The target is the DUF4180 domain-containing protein from Moraxella.

Target sequence: MAINLSCYTTKEASEILAINTEIANNDILFIENRFLLYNPRFVNDIELEIASEFNFFPKNKFLIALNDKDYSSKIGEISDVFFEKYGDDILILFENETKVEKGKW

Starting minibinder sequence: MSEEEELKITPEERLERMRFGRRGLRKKRPEFEKAGFDPEQIEDIFDEAMAFFKKQFGKFSPEEFKEKFDELWDEFQDMNPLARKAKQ

This is the structural model for those sequences.
């Protein structure tokens, strides 16, 4: 069962923190710790190479981790929240391998 | 290994080896979860493992890399203090 989403974006860390704090404070899945939302970090060379496979050239990466196994069915819903806020400026990889598509979970 | 040896593989071969490496690491994740590693720690260890594998790409044919994956993983795991802690 996949439990992590790797989220890549070209946004600066300060902008990511603003968006992600708003999401975390307003979505029950984060408020109740069903999923954990990690702070952004600059991508390293390996992460750049991974994202480049999808023609995406991010500046920062953050992790969304499934914390409560009973909520694994909500991975698609949580992904769509980030697609809504980030638009086209996000690449979400399931287990850092498989591209998550908007509206497909 | 030298950067010159790495430059001898085709882009397609490199991509396939990167993908094979990530799939192989995905199979190692349960060991780290059972050892109590945080998801972000596991991601960091796996990034380091991929960097190690990438240095090996020029030493092996595509078939040899696949055959030696578990051996290379064991070598990495023994060298990396955090990854070594997942073994019992």
């Amino acid at each position: 069962m996949a439990i992590n989403l790797s989220c890549y974006t070209t946004k600066e860390a300060s902008e990511i923190l603003a968006i992600n704090t708003e999401i975390a404070n307003n979505d029950i899945l984060f408020i109740e710790n069903r999923f954990l939302l990690y702070n952004p970090r600059f991508v390293n060379d390996i992460e750049l190479e991974i994202a480049s496979e999808f023609n995406f050239f991010p500046k920062n990466k953050f992790l969304i981790a499934l914390n409560d196994k009973d909520y694994s069915s909500k991975i698609g819903e949580i992904s769509d929240v980030f697609f809504e806020k980030y638009g086209d400026d996000i690449l979400i990889l399931f287990e850092n391998e498989t591209k998550v598509e908007k509206g497909k979970w | 290994m030298s950067e010159e040896e790495e430059l001898k593989i085709t882009p397609e071969e490199r991509l396939e080896r990167m993908r094979f490496g990530r799939r192989g690491l995905r199979k190692k994740r349960p060991e780290f979860e059972k050892a109590g590693f945080d998801p972000e720690q596991i991601e960091d260890i796996f990034d380091e493992a991929m960097a190690f594998f990438k240095k090996q790409f020029g030493k092996f044919s595509p078939e040899e890399f696949k055959e030696k994956f578990d051996e290379l993983w064991d070598e990495f795991q023994d060298m990396n203090p955090l990854a070594r802690k997942a073994k019992q």

Nothing here is measured: every structure and every effect on binding is a model's prediction.

For binding to the target, D47L is predicted to be beneficial. In the binder's second helix, D47 hydrogen-bonds to target N44 but lies close to the like charge of target E47. Leucine gives up the bond and rests against target I46 and E47, probably relieving repulsion while covering nonpolar surface. Binder R23 also gains a salt bridge to target E97. This mutant becomes the template, the design on which further changes are made.

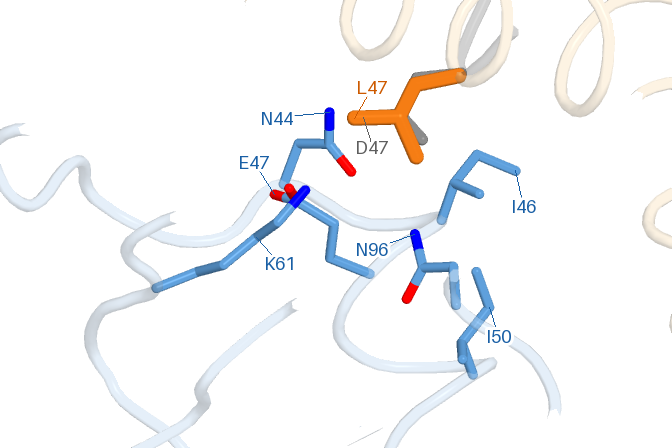
D47L beside target N44, I46 and E47, with the old side chain gray, the new one orange and target residues blue. Only one of the repeated predictions is pictured each time, with dashes for its possible hydrogen bonds; the text counts only contacts that most of the models share.

Introduced into the binder, E40Y gives a predicted affinity that is severely compromised. E40, in the second helix, lies against target Y38 and forms a salt bridge with target R41. The mutant cannot be placed reliably on the target, so its contacts are unknown; the rigid ring may fit poorly here. The template stands.

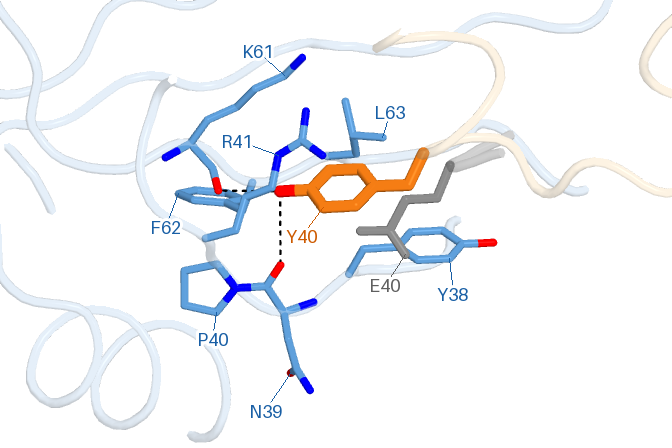
E40Y near target Y38, R41 and L63.

Introducing D38Y, E43M and L47F together greatly decreases the computed affinity. They remove a loop hydrogen bond to target Y38, replace the second helix's polar links to target S6, K61 and N96, and enlarge the side chain facing target I46. No dependable complex emerges to show which change is responsible, and all are dropped.

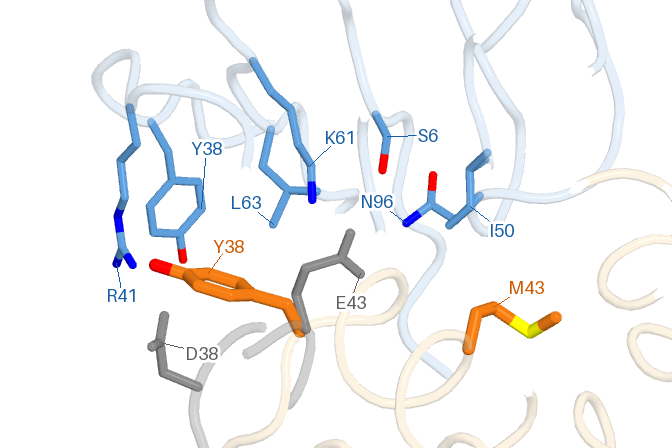
E43M and D38Y, laid onto the earlier design's pose, near target S6, Y38 and K61.

When L15I is applied, contact with the target should strengthen. Both side chains lie against target E53 from the first helix, so the contacts do not explain the gain. Isoleucine, branched closer to the backbone, may simply fit better. It joins the template.

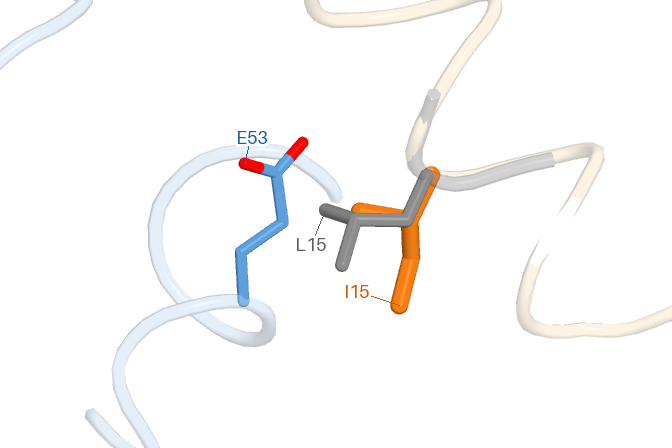
L15I beside target E53.

For the mutant combining E33L, E40D and A51L, the prediction is a loss relative to the template. At the end of the first helix, L33 cannot keep the glutamate's hydrogen bond to the backbone of target A2. D40 retains the bridge to target R41, and L51, like alanine, touches target I46. Among other shifts, binder R22 loses its bridge to target E53. The lost polar contacts may matter, but no single change can be blamed, and none is kept.

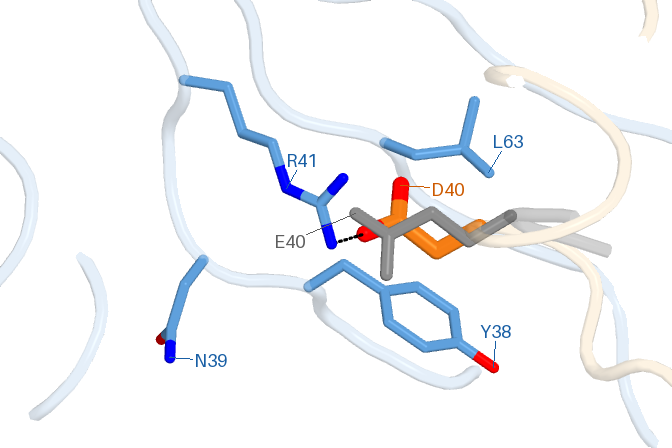
E40D near target Y38 and R41.

R19F is expected to be harmful to binding. From the first helix, R19 forms a salt bridge with target E53, whereas phenylalanine merely leans on target E97. A positive charge seems to suit this acidic surface better than a ring, and arginine stays.

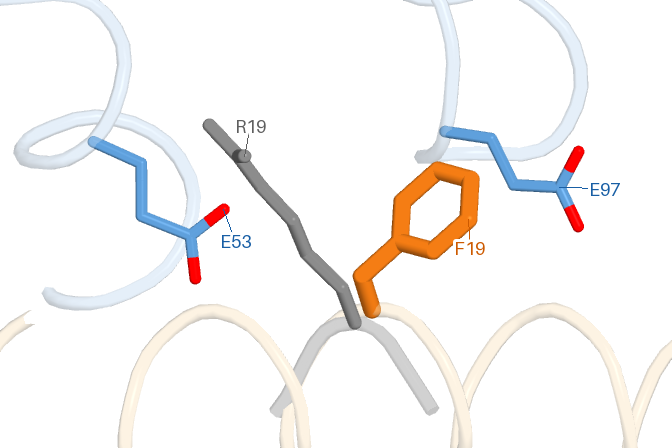
R19F with target E53 and E97.

Together, R26Y, E43D and M50L give an improved predicted affinity. In the first helix, Y26 still lies against target E95 but forfeits the arginine's bridge to target E97, which binder R19 now engages. D43 keeps the bridge to target K61 and touches L63, while losing hydrogen bonds to S6 and N96. In the second helix, L50 settles against target I46, which methionine only grazes. Binder R14 loses its bridge to target E49. This mutant does not separate the contributions, and all three changes enter the template.

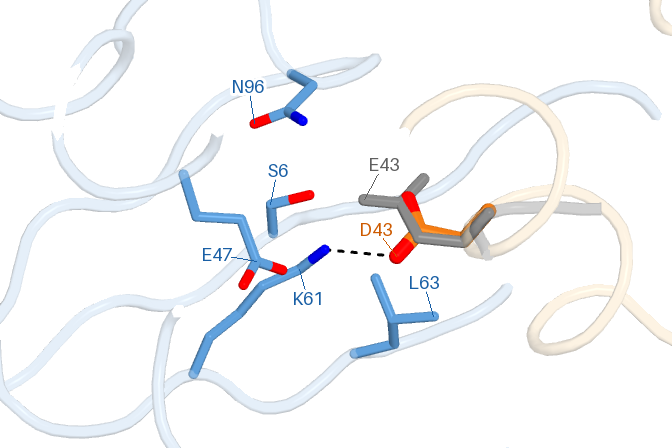
E43D among target S6, K61, L63 and N96.

Introducing R22Q sharply decreases the modelled affinity. From the first helix, R22 lies along target I50, N96 and E97, bridges to E53 and hydrogen-bonds to the N96 backbone. Glutamine keeps that hydrogen bond and touches E97, but loses the rest, and binder R19 releases E97. Arginine's length and charge both appear important, and it is retained.

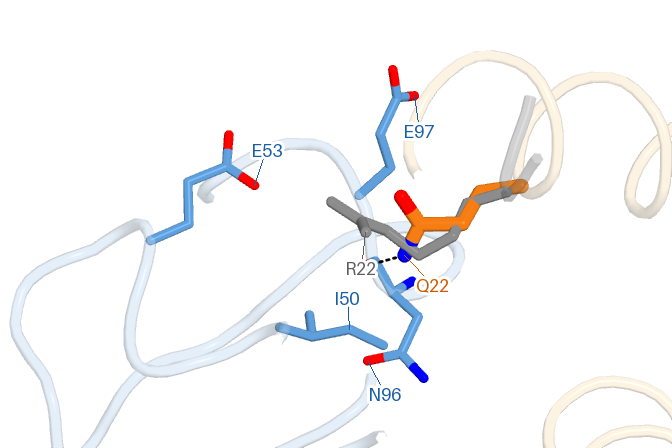
R22Q among target I50, E53, N96 and E97.

When R14K, R23K and D43E are applied, binding should weaken. In the first helix, K14 is as marginal at target E49 as the arginine, and K23 preserves the bridge to target E97. E43 regains hydrogen bonds to target S6 and N96, while binder R29 loses its bridge to target E95. These seemingly conservative changes are not kept.

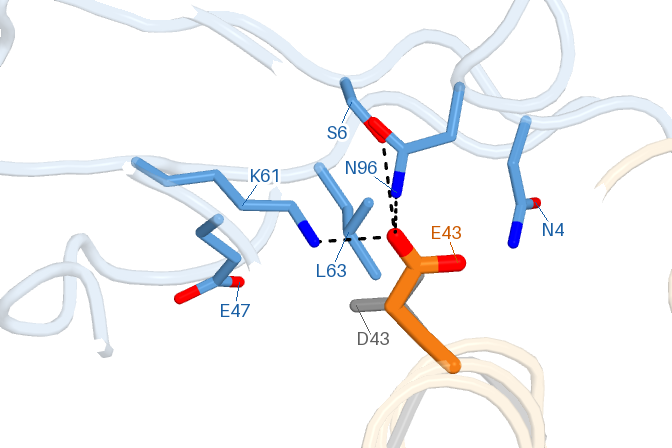
D43E near target S6, K61 and N96.

For D43E alone, the computed result is a loss against the template. Glutamate again reaches target S6 and N96 and keeps the K61 bridge, so the contacts do not explain the outcome. The longer side chain may cost more to hold in place than its hydrogen bonds repay. Aspartate stays, and this reversal suggests that it contributes to the earlier three-change gain.

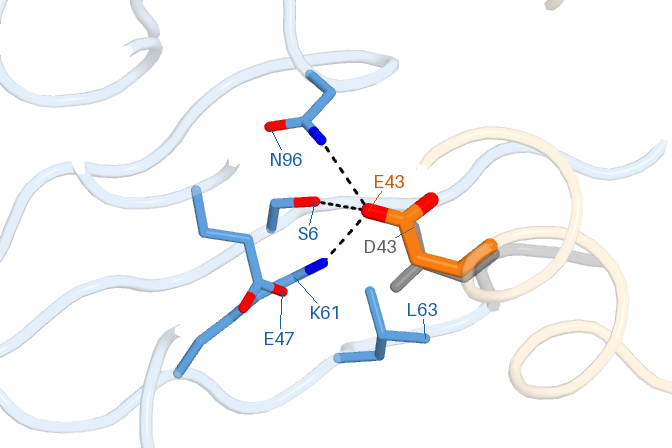
D43E with target S6, E47, K61, L63 and N96.

The combination of R23K, R29I and A51K is predicted to be harmful. K23 holds target E97 and K51 touches target I46, as the residues they replace do. In the first helix, however, I29 trades a salt bridge to target E95 for faint contact with it and A2. That is a plausible cause, though not an isolated one. The template is unchanged.

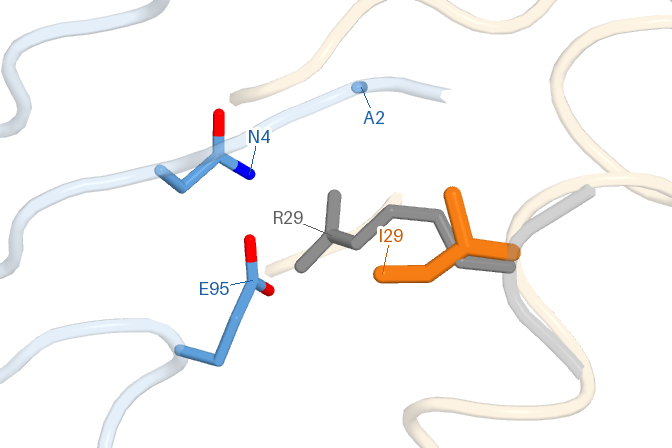
R29I near target A2, N4 and E95.

With L47F, the modelled affinity is badly compromised. Phenylalanine meets target N44 and I46 instead of E47, and binder M18 and K54 both lose close contact with target E49. The ring is probably too bulky and shifts the binder, which could also account for the loss in the earlier mutant containing it. Leucine remains.

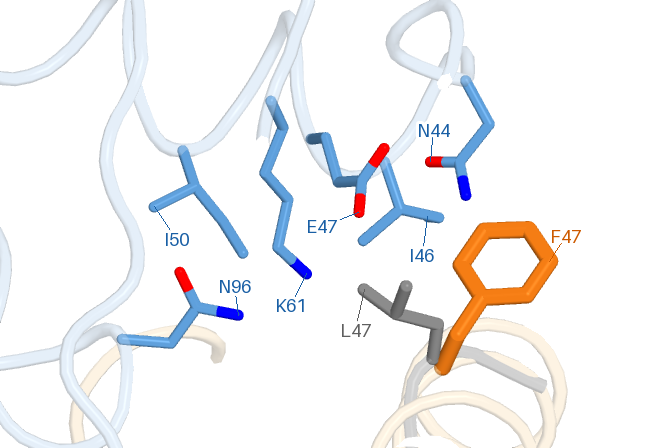
L47F beside target N44, I46 and E47.

Introducing E33D, P39N and D43E leaves the predicted affinity about unchanged. The shorter D33 loses the hydrogen bond to target A2. At the start of the second helix, N39 keeps the proline's contacts with target Y38 and A65, and adds hydrogen bonds to Y38 and, through its backbone, to target N4. E43 bonds to target N4, S6 and N96. Since D43E alone is unfavorable, the other changes may compensate, but the mutant is not adopted.

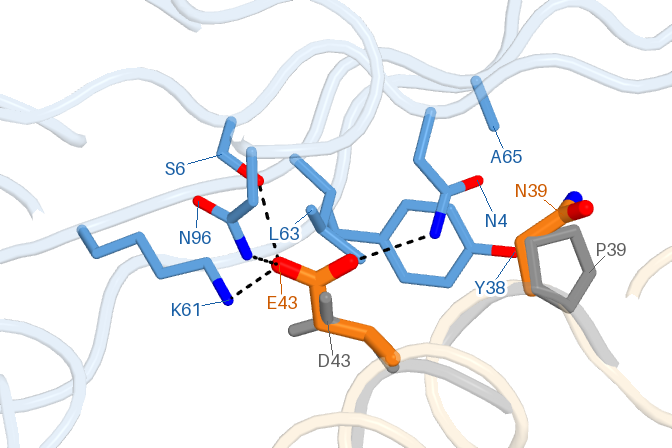
D43E and P39N near target N4, S6, Y38, K61 and A65.

When E40R is applied, binding should persist much as before. Arginine stays against target Y38 but replaces the bridge to target R41 with a nearby like charge. The bridge therefore seems dispensable, and the loss with tyrosine more likely reflects shape than charge. The template keeps glutamate.

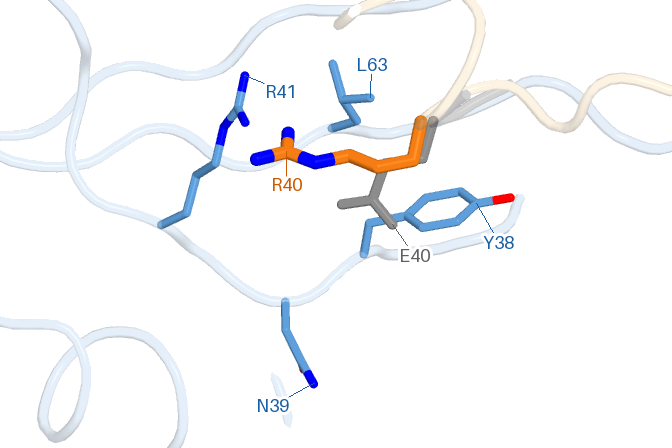
E40R beside target Y38 and R41.

For the R14N, R23A and L47V mutant, the predicted result is weaker binding than the template's. N14 gains a hydrogen bond to target E49, and V47 touches target I46 and E47. A23, however, cannot bridge to target E97, and binder R19 loses its bridge there too. Leaving that carboxylate unpaired may explain the loss, although valine is not tested alone. None of the changes is kept.

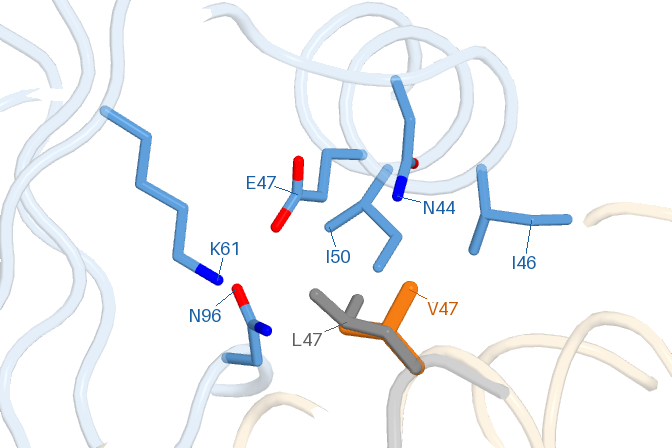
L47V near target I46, E47 and I50.

For binding, R22N, L50V and A51S together are predicted to be very harmful. They remove the arginine that reaches target E53 and make the side chains facing target I46 smaller or more polar. The mutant has no trustworthy placement, and is discarded. R22Q makes the missing arginine a likely contributor, without clearing the other changes.

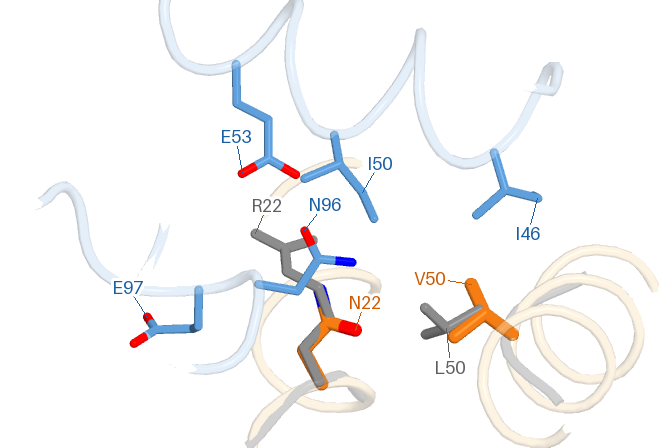
R22N and L50V, laid onto the earlier design's pose, near target I46, I50, E53 and E97.

The best design is thus the template carrying L15I, R26Y, E43D, D47L and M50L. It is predicted to bind far better than the starting design, through a confidently modelled interface.

Final sequence: MSEEEELKITPEERIERMRFGRRGLYKKRPEFEKAGFDPEQIDDIFLEALAFFKKQFGKFSPEEFKEKFDELWDEFQDMNPLARKAKQ

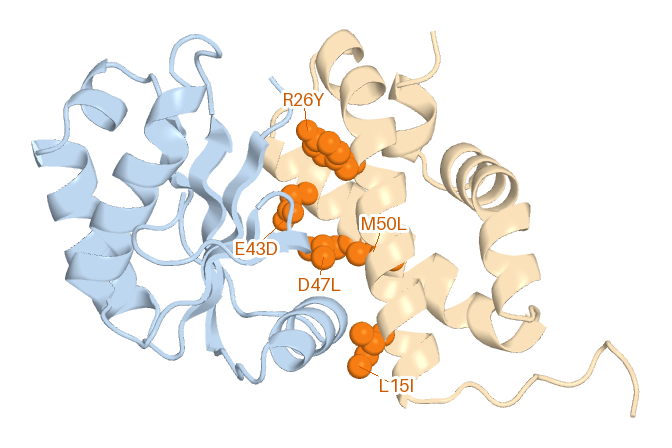
The final complex, with the target pale blue, the binder pale orange and the side chains that differ from the start as orange spheres.

The predictions favor a binder that meets the target's acidic E53, E95 and E97 with positive side chains: arginine above all at binder position 22, supported by arginine at 19 and probably at 23 and 29. Around target I46 and E47 they favor moderate nonpolar side chains, with leucine at binder 47 and, less certainly, at 50. Isoleucine is preferred at binder 15 against target E53, and a short acid at 43 opposite target K61, while position 40 tolerates either charge. They disfavor aromatic rings at binder 19, 40 and 47, an acid at 47, and a shorter, neutral residue at 22. Added hydrogen bonds alone do not ensure a predicted gain.